Designing a minibinder against an Aeromonas Sel1 repeat protein

The surface that the binder covers on this Sel1 repeat family protein from Aeromonas runs across several helices and their connecting loops, mixing nonpolar side chains with acidic ones. The binder has 67 residues, with two helices and a long tail. All structures and effects on binding here are computed, not measured.

Target sequence: MKQDDFNYIKSLITKAMAGDKFSQMDLAIVYHKGELTDVDLVEACYWYEKAALQGLPMAEFSIAFMLEHGLGTAKNEAQALYWYEKAAEHGVKEALFTLGVMYEEGRGCTQDLEKANIFYYKCANLNCPQAIDKLRDLGLIIEDIWVNAWLGFSSVH

Starting binder: MSERERLRQLAAEQQSLREGRPLTPEEIARRAARGREQARALSEQGIDSVDHPYRMNPNAPDRYLRR

Here is the predicted structure of the unmutated complex.
């Protein structure tokens, strides 16, 4: 158990330094959670970015989240938007909803309400409750009307 | 030396090598304290950074473990 933890971390570091994107993601999580060592969000960001540069969708989402909130790095909403868009290309639904909010509020970008709604529809198509609620609040989805006729629409109750 | 301390030392050696300088115990402690404070502040805003964006996605483990 304890010896297994040491061997696990040593192997993880070796593989991450050799460029293995899954080990880079795992190592970033270790620093982010602080389960095996102290929390170090600066180090977490480093390894998230390495994995994200190799196209790992959850690393792209994770570094975007860190940049949006200034966790272990300077807050940078424009760069967060870039990484969220990469994650969204891979269908990470949390990235889609966040992009909708960012375009709606003009964070890291010029406000674009039509683009925001496109991201909300894409997220709702992945059965994201937050996007469905947002579209309902915007009056773009009418609950209790034509549920069967919604099969080609972006959301379904 | 405890296994926890050995793991911490291994991680610190990797961090120091990567940054090209030793990280002091004070700097490591400040990073840890700040990380916990930031997680707490986000939690008060309803944003759960401790569960990670990765863990909030039910399919995230499958996706990040795939080639």
């Amino acid at each position: 158990m304890k010896q297994d933890d040491f061997n696990y971390i040593k192997s993880l570091i070796t593989k991450a330094m050799a460029g293995d994107k899954f080990s880079q993601m795992d190592l970033a999580i270790v620093y982010h959670k602080g389960e095996l060592t102290d929390v170090d969000l600066v180090e977490a960001c480093y390894w998230y970015e390495k994995a994200a540069l190799q196209g790992l969708p959850m690393a792209e989402f994770s570094i975007a989240f860190m940049l949006e909130h200034g966790l272990g790095t300077a807050k940078n909403e424009a760069q967060a938007l870039y990484w969220y868009e990469k994650a969204a290309e891979h269908g990470v639904k949390e990235a889609l909803f966040t992009l909708g909010v960012m375009y709606e509020e003009g964070r890291g970008c010029t406000q674009d309400l039509e683009k925001a709604n496109i991201f909300y529809y894409k997220c709702a198509n992945l059965n994201c409750p937050q996007a469905i609620d947002k579209l309902r609040d915007l009056g773009l989805i009418i609950e209790d009307i034509w549920v069967n006729a919604w099969l080609g629409f972006s959301s379904v109750h | 030396m405890s296994e926890r301390e050995r793991l911490r030392q291994l991680a610190a050696e990797q961090q120091s090598l990567r940054e090209g300088r030793p990280l002091t115990p004070e700097e490591i402690a400040r990073r840890a304290a700040r990380g916990r404070e930031q997680a707490r502040a986000l939690s008060e805003q309803g944003i759960d950074s401790v569960d990670h964006p990765y863990r909030m996605n039910p399919n995230a483990p499958d996706r990040y473990l795939r080639r």

Each variant carries substitutions in the binder and is compared with the reference, the best design so far.

1. Problem: Where does arginine 8 to lysine stand against the reference in predicted binding? Solution: Level with it. Either side chain at this first-helix position forms a salt bridge with target Asp38, so keeping the positive charge seems to make up for lysine's reduced packing.

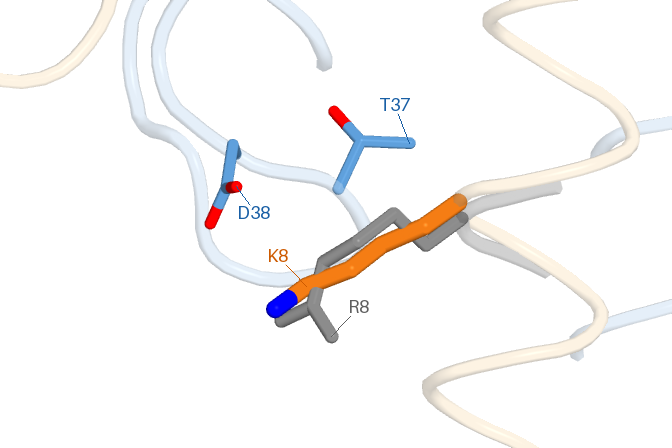
Arginine 8 to lysine near target Thr37 and Asp38, with the old side chain gray, the new one orange and target residues blue. Dashes in these pictures mark polar contacts in a single prediction; the description keeps to bonds found in a majority of the models.

2. Problem: With arginine 31 to tyrosine, is the binder predicted to hold on as well as before? Solution: No, less well. In the second helix, Arg31 lies against target Val42 and pairs with Asp40. The variant has no reliable placement, perhaps because a rigid, uncharged ring suits this acidic spot poorly.

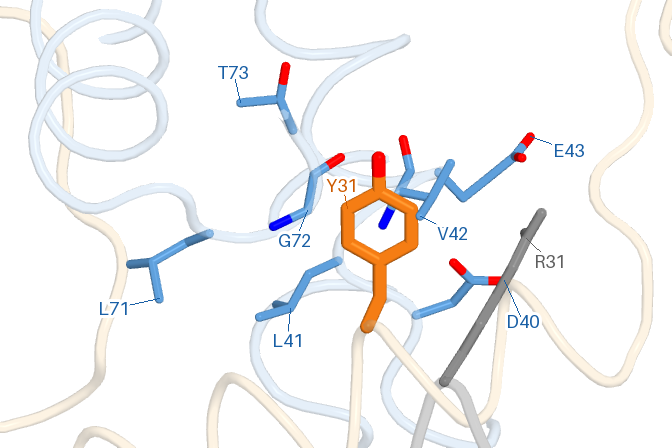
Arginine 31 to tyrosine, laid onto the earlier pose, near target Asp40, Val42 and Glu43.

3. Problem: Would arginine 4 to glutamate, glutamine 15 to isoleucine and arginine 31 to glutamine mature predicted affinity? Solution: No, it stays flat. Position 4 lets go of target Glu35 and Leu36, Ile15 keeps touching Glu43, and Gln31 only brushes Asp40. The binder shifts, and its Gln14 gains a hydrogen bond to target Trp47. In this company, the Arg31 salt bridge appears dispensable.

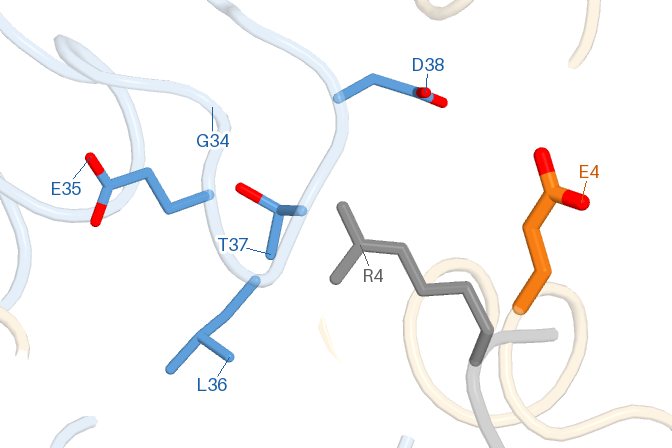
Arginine 4 to glutamate near target Glu35, Leu36 and Asp38.

4. Problem: Do glutamate 3 to glutamine, arginine 6 to proline and proline 53 to alanine bring a predicted gain in affinity? Solution: No, it is about unchanged. Position 3 loses only glancing contacts, and Pro6 meets target Phe6 as arginine does. As the binder shifts, Ala53 in the tail reaches target His32 while its neighbor Tyr54 leaves Ile29, so gains and losses may cancel.

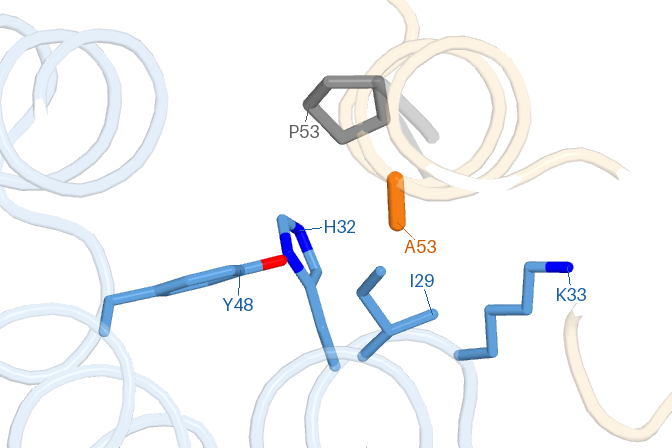
Proline 53 to alanine, with the old binder laid onto the new pose, near target Ile29 and His32.

5. Problem: Would leucine 10 to methionine change predicted binding? Solution: Essentially not. Leu10 in the first helix rests on target Phe6, Lys10 and Ile13, whereas methionine keeps only Ile13. Binder Gln14 picks up target Trp47, which may compensate. The reference remains the starting design.

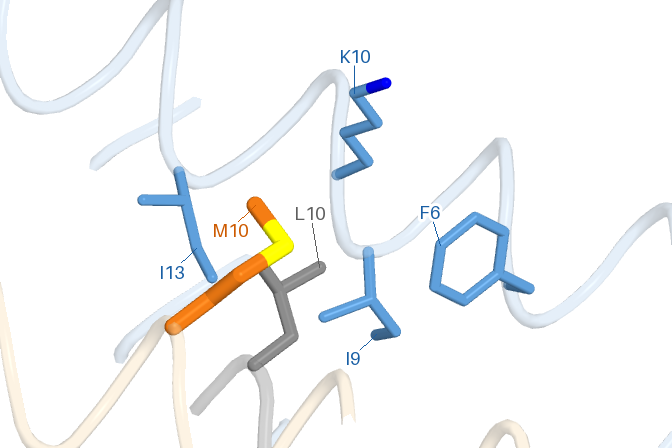
Leucine 10 to methionine near target Phe6, Lys10 and Ile13.

6. Problem: Could arginine 4 to asparagine with glycine 35 to leucine tighten the predicted hold? Solution: No, it loosens, and the model cannot place the binder with confidence. Variant 3 tolerates losing Arg4, so suspicion falls on position 35, where glycine lies close to target Val39 and Leu41 and leucine may lack room. Neither substitution is tested alone.

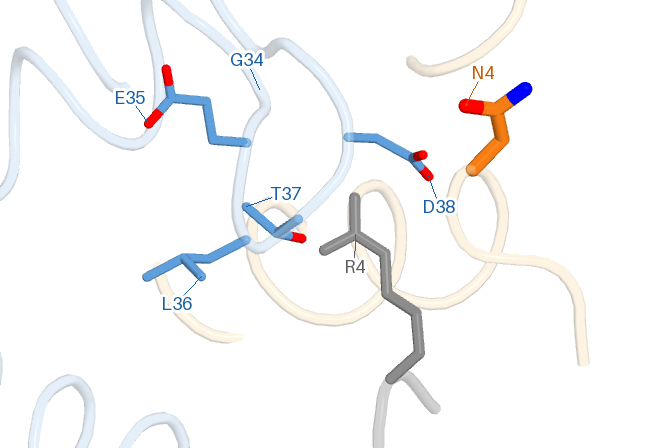
Arginine 4 to asparagine, laid onto the earlier pose, near target Glu35 and Leu36.

7. Problem: How does glutamine 14 to leucine compare with the reference in predicted binding? Solution: It comes out ahead. Gln14 in the first helix touches target Ile13 and hydrogen-bonds to Tyr31. Leucine gives up that bond but nestles against target Met1, Phe6, Ile9, Lys10 and Ile13, and covering this largely nonpolar patch is probably worth more. Binder Arg36 also gains a salt bridge to target Asp38. This variant becomes the reference.

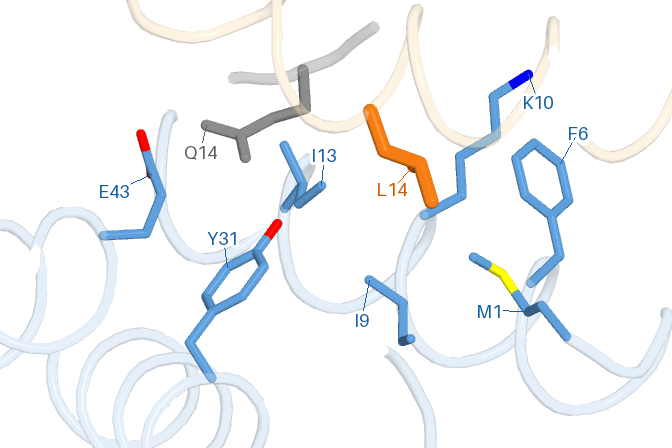
Glutamine 14 to leucine among target Met1, Phe6, Ile9, Lys10, Ile13 and Tyr31.

8. Problem: Does the predicted hold survive tyrosine 64 to glutamate with arginine 67 to lysine? Solution: No, it weakens. In the tail, Tyr64 lies on target Met25, Ile29, Leu56 and Met58 and hydrogen-bonds to Asp26, while Arg67 contacts Lys21, Pro57 and His90. Neither replacement finds a lasting partner. A carboxylate seems ill suited to nonpolar surface beside an aspartate, though either substitution could contribute.

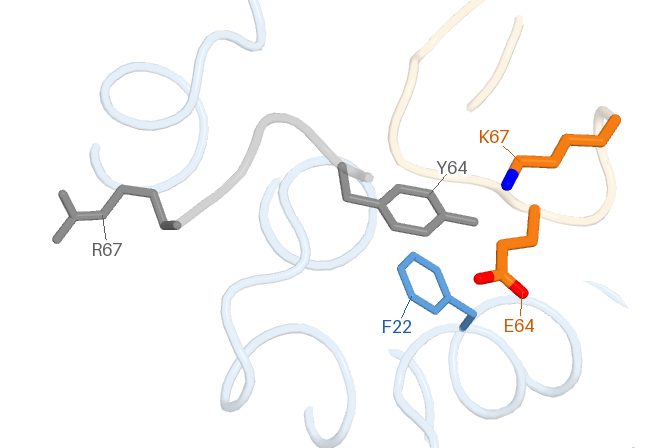
Tyrosine 64 to glutamate and arginine 67 to lysine, with the old binder laid onto the new pose, shown with target Phe22.

9. Problem: Would arginine 18 to isoleucine, arginine 31 to methionine and tyrosine 64 to glycine count as affinity-maturing in the model? Solution: No, they erode predicted affinity severely, leaving no dependable pose. The variant gives up the salt bridges from Arg18 to target Glu43 and from Arg31 to Asp40, along with the Tyr64 ring. Arg18 also lies against target Tyr46 and Trp47. With several supports removed together, the blame cannot be divided.

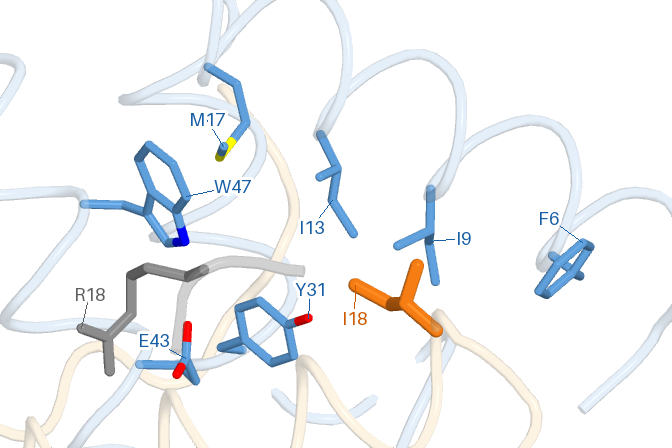
Arginine 18 to isoleucine, laid onto the earlier pose, near target Tyr31, Glu43 and Trp47.

10. Problem: Is leucine 23 to alanine with arginine 36 to proline a predicted gain of affinity? Solution: No, it is a large loss, and the binder's placement becomes uncertain. Leu23, in the loop between the helices, only grazes target Asp40, while Arg36 pairs with Asp38. Proline removes that charge and may kink the second helix, a plausible but unisolated cause.

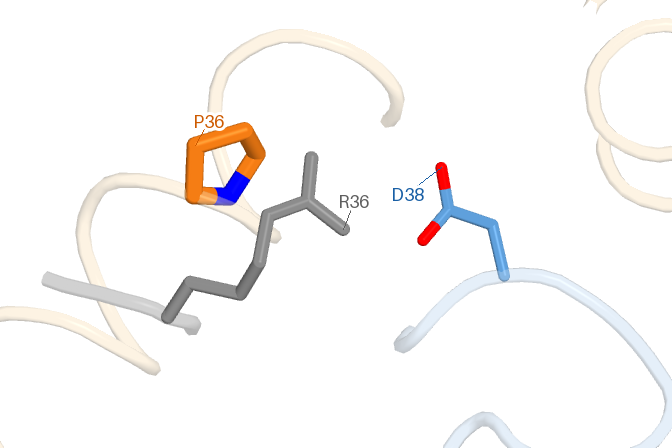
Arginine 36 to proline, laid onto the earlier pose, near target Asp38.

11. Problem: Would arginine 63 to tyrosine with arginine 66 to tryptophan make the modelled binding any different? Solution: Yes, weaker. Arg63 in the tail touches target Phe22 and forms a salt bridge with Asp26, while Arg66 skims Pro57. Neither new ring settles on the target, the binder moves, and its Met56 and Leu65 leave target Met58. Added aromatic bulk apparently cannot replace what is lost.

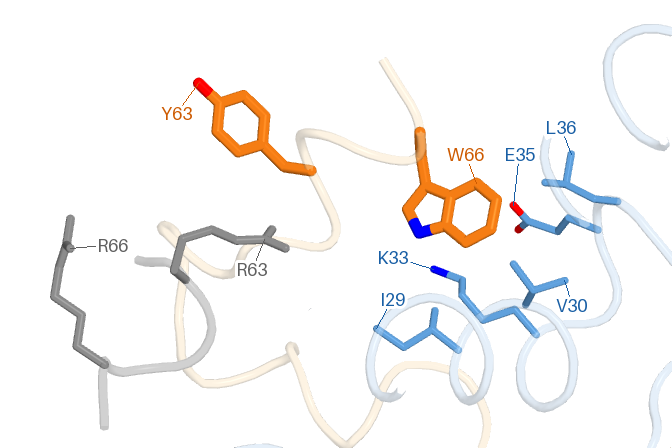
Arginine 63 to tyrosine and arginine 66 to tryptophan, with the old binder laid onto the new pose, shown with target Ile29, Val30 and Lys33.

12. Problem: Could glycine 35 to phenylalanine, arginine 36 to glutamate and isoleucine 47 to leucine give a tighter predicted hold? Solution: No, a far looser one, with no trustworthy pose. Phe35 may crowd target Val39 and Leu41, and Glu36 may repel Asp38, the arginine's partner. Leu47 reshapes a side chain that rests on target Phe65. The individual effects are unknown.

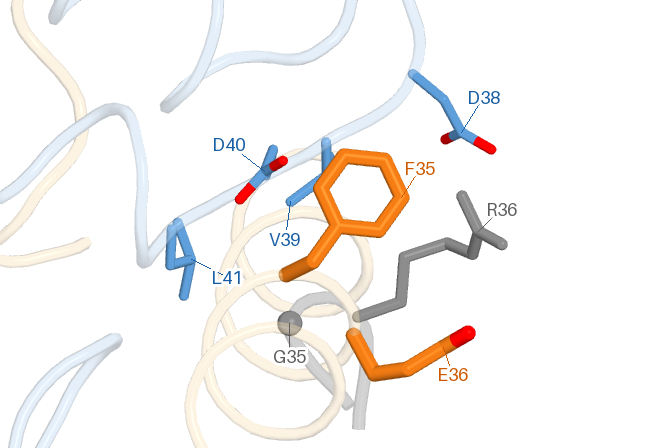
Glycine 35 to phenylalanine and arginine 36 to glutamate, laid onto the earlier pose, near target Asp38, Val39 and Leu41.

13. Problem: Where does methionine 56 to phenylalanine rank in predicted binding? Solution: Level with the reference. This tail position exchanges target Met58 and Phe61 for Glu94, apparently an even trade. The reference is still variant 7.

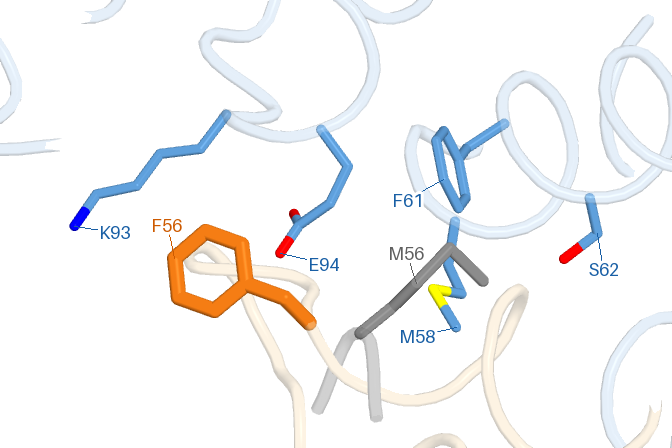
Methionine 56 to phenylalanine near target Met58, Phe61 and Glu94.

14. Problem: With alanine 11 to phenylalanine, histidine 52 to glutamate and asparagine 59 to aspartate, is the binder expected to hold on as well? Solution: Yes, and even better. Ala11 hardly reaches target Met1, whereas Phe11 spreads over Ile9, Val30, Tyr31 and Thr37. The binder shifts, and its Leu7 takes up target Phe6 and Ile9 as Leu14 leaves them. Glu52 largely loses histidine's contacts with target Phe61 and Phe65, and position 59 has no steady partner either way. Filling nonpolar space with Phe11 is the likeliest explanation, though it is not isolated. All three substitutions enter the reference.

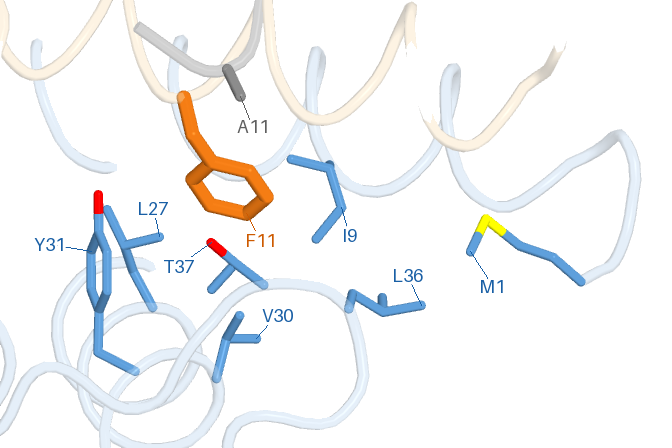
Alanine 11 to phenylalanine among target Ile9, Val30, Tyr31 and Thr37.

15. Problem: Would alanine 39 to isoleucine with methionine 56 to phenylalanine mature affinity in the prediction? Solution: Yes. Ile39 in the second helix reaches target Leu41, which alanine does not, while position 56 leaves Met58 and finds no steady partner. Binder Phe11 adds target Ile13, and Arg31 adds a salt bridge to Glu43. Since Phe56 alone is neutral on an earlier reference, the new nonpolar contact of Ile39 is the more probable cause. Both substitutions are carried forward.

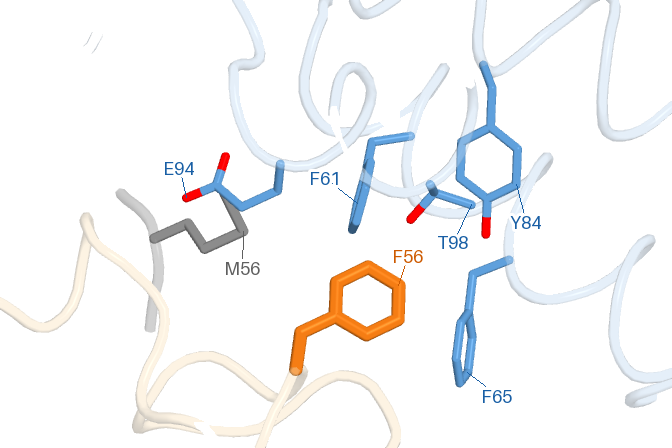
Methionine 56 to phenylalanine, with the old binder laid onto the new pose, near target Phe61, Phe65 and Glu94.

16. Problem: Do glutamine 15 to threonine, leucine 17 to arginine and proline 53 to isoleucine raise predicted affinity? Solution: No, they reduce it. Positions 15 and 17 keep only faint contacts, with target Tyr31 and Glu43 and with Met17 respectively. Ile53 newly meets target Ser62 and Phe65, but the binder shifts and its first helix loses touch with Met1. The contacts do not clearly explain the decline.

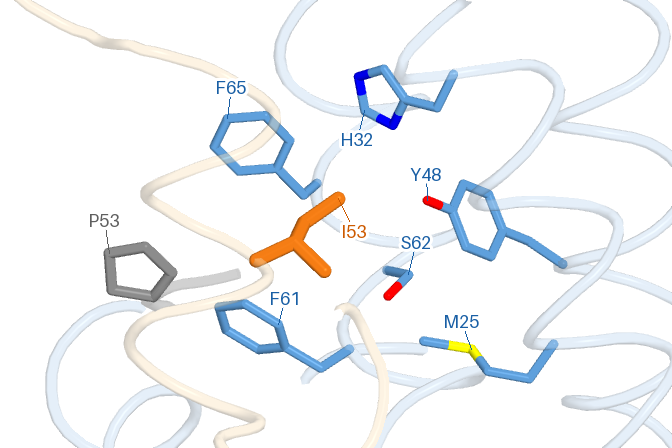
Proline 53 to isoleucine, with the old binder laid onto the new pose, near target Ser62 and Phe65.

17. Problem: Would glutamine 9 to glutamate with isoleucine 28 to leucine alter predicted binding? Solution: Hardly at all. Position 9 has no steady partner before or after, and position 28 gives up only a slight touch on target Asp38. Both seem peripheral. Binder Phe11 slips off target Ile13 without evident cost.

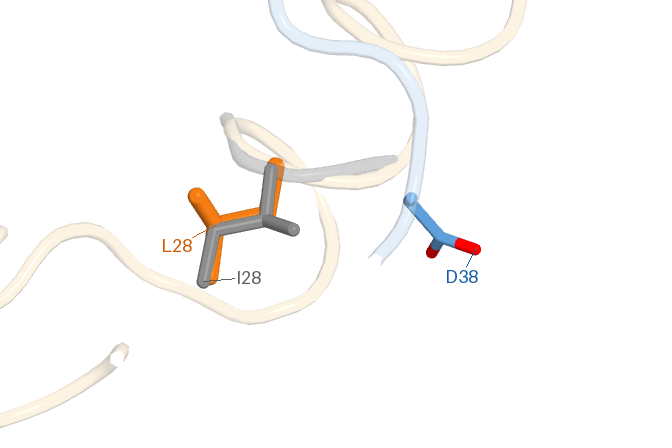
Isoleucine 28 to leucine near target Asp38.

18. Problem: Could glutamine 15 to threonine with arginine 40 to glutamate tighten the modelled hold? Solution: No, it loosens. Thr15 sits more closely against target Glu43, position 40 stays clear of the target, and the binder shifts. Phe11 loses target Ile13, but it does so in variant 17 too. Threonine's low helix propensity or added negative charge near an acidic surface could matter, but the contacts leave the cause open.

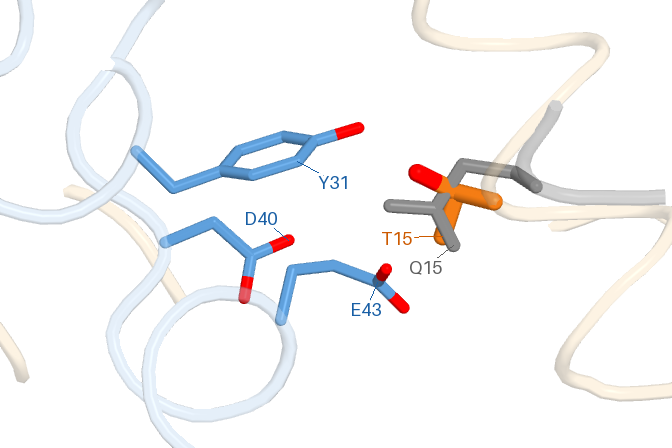
Glutamine 15 to threonine near target Tyr31, Asp40 and Glu43.

The best design overall is variant 15, which carries Phe11, Leu14, Ile39, Glu52, Phe56 and Asp59. It has a confidently modelled interface and is predicted to bind far better than the start.

Final binder: MSERERLRQLFAELQSLREGRPLTPEEIARRAARGREQIRALSEQGIDSVDEPYRFNPDAPDRYLRR

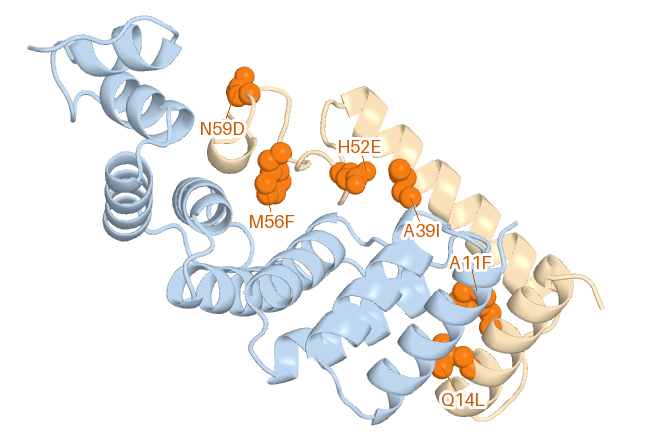
The whole final complex, with the target pale blue, the binder pale orange and side chains that differ from the start as orange spheres.

The predictions favor a nonpolar face on the binder's first helix. Leu7, Leu10, Phe11 and Leu14 together cover target Phe6, Ile9, Ile13, Val30, Tyr31 and Trp47, with the clearest evidence for leucine at 14. Further nonpolar side chains, Ile39, Leu42 and Ile47, meet target Leu41, Leu71 and Phe65 respectively. Beside these, the predictions favor arginines at binder positions 18 and 31, facing target Glu43 and Asp40, although glutamine at 31 is tolerated in one combination.

They disfavor tyrosine at binder position 31. On the weaker evidence of combined substitutions, they also argue against bulk at 35, proline or glutamate at 36, threonine at 15, and replacing the tail's Arg63 or Tyr64, even though those two make no steady contact in the final model.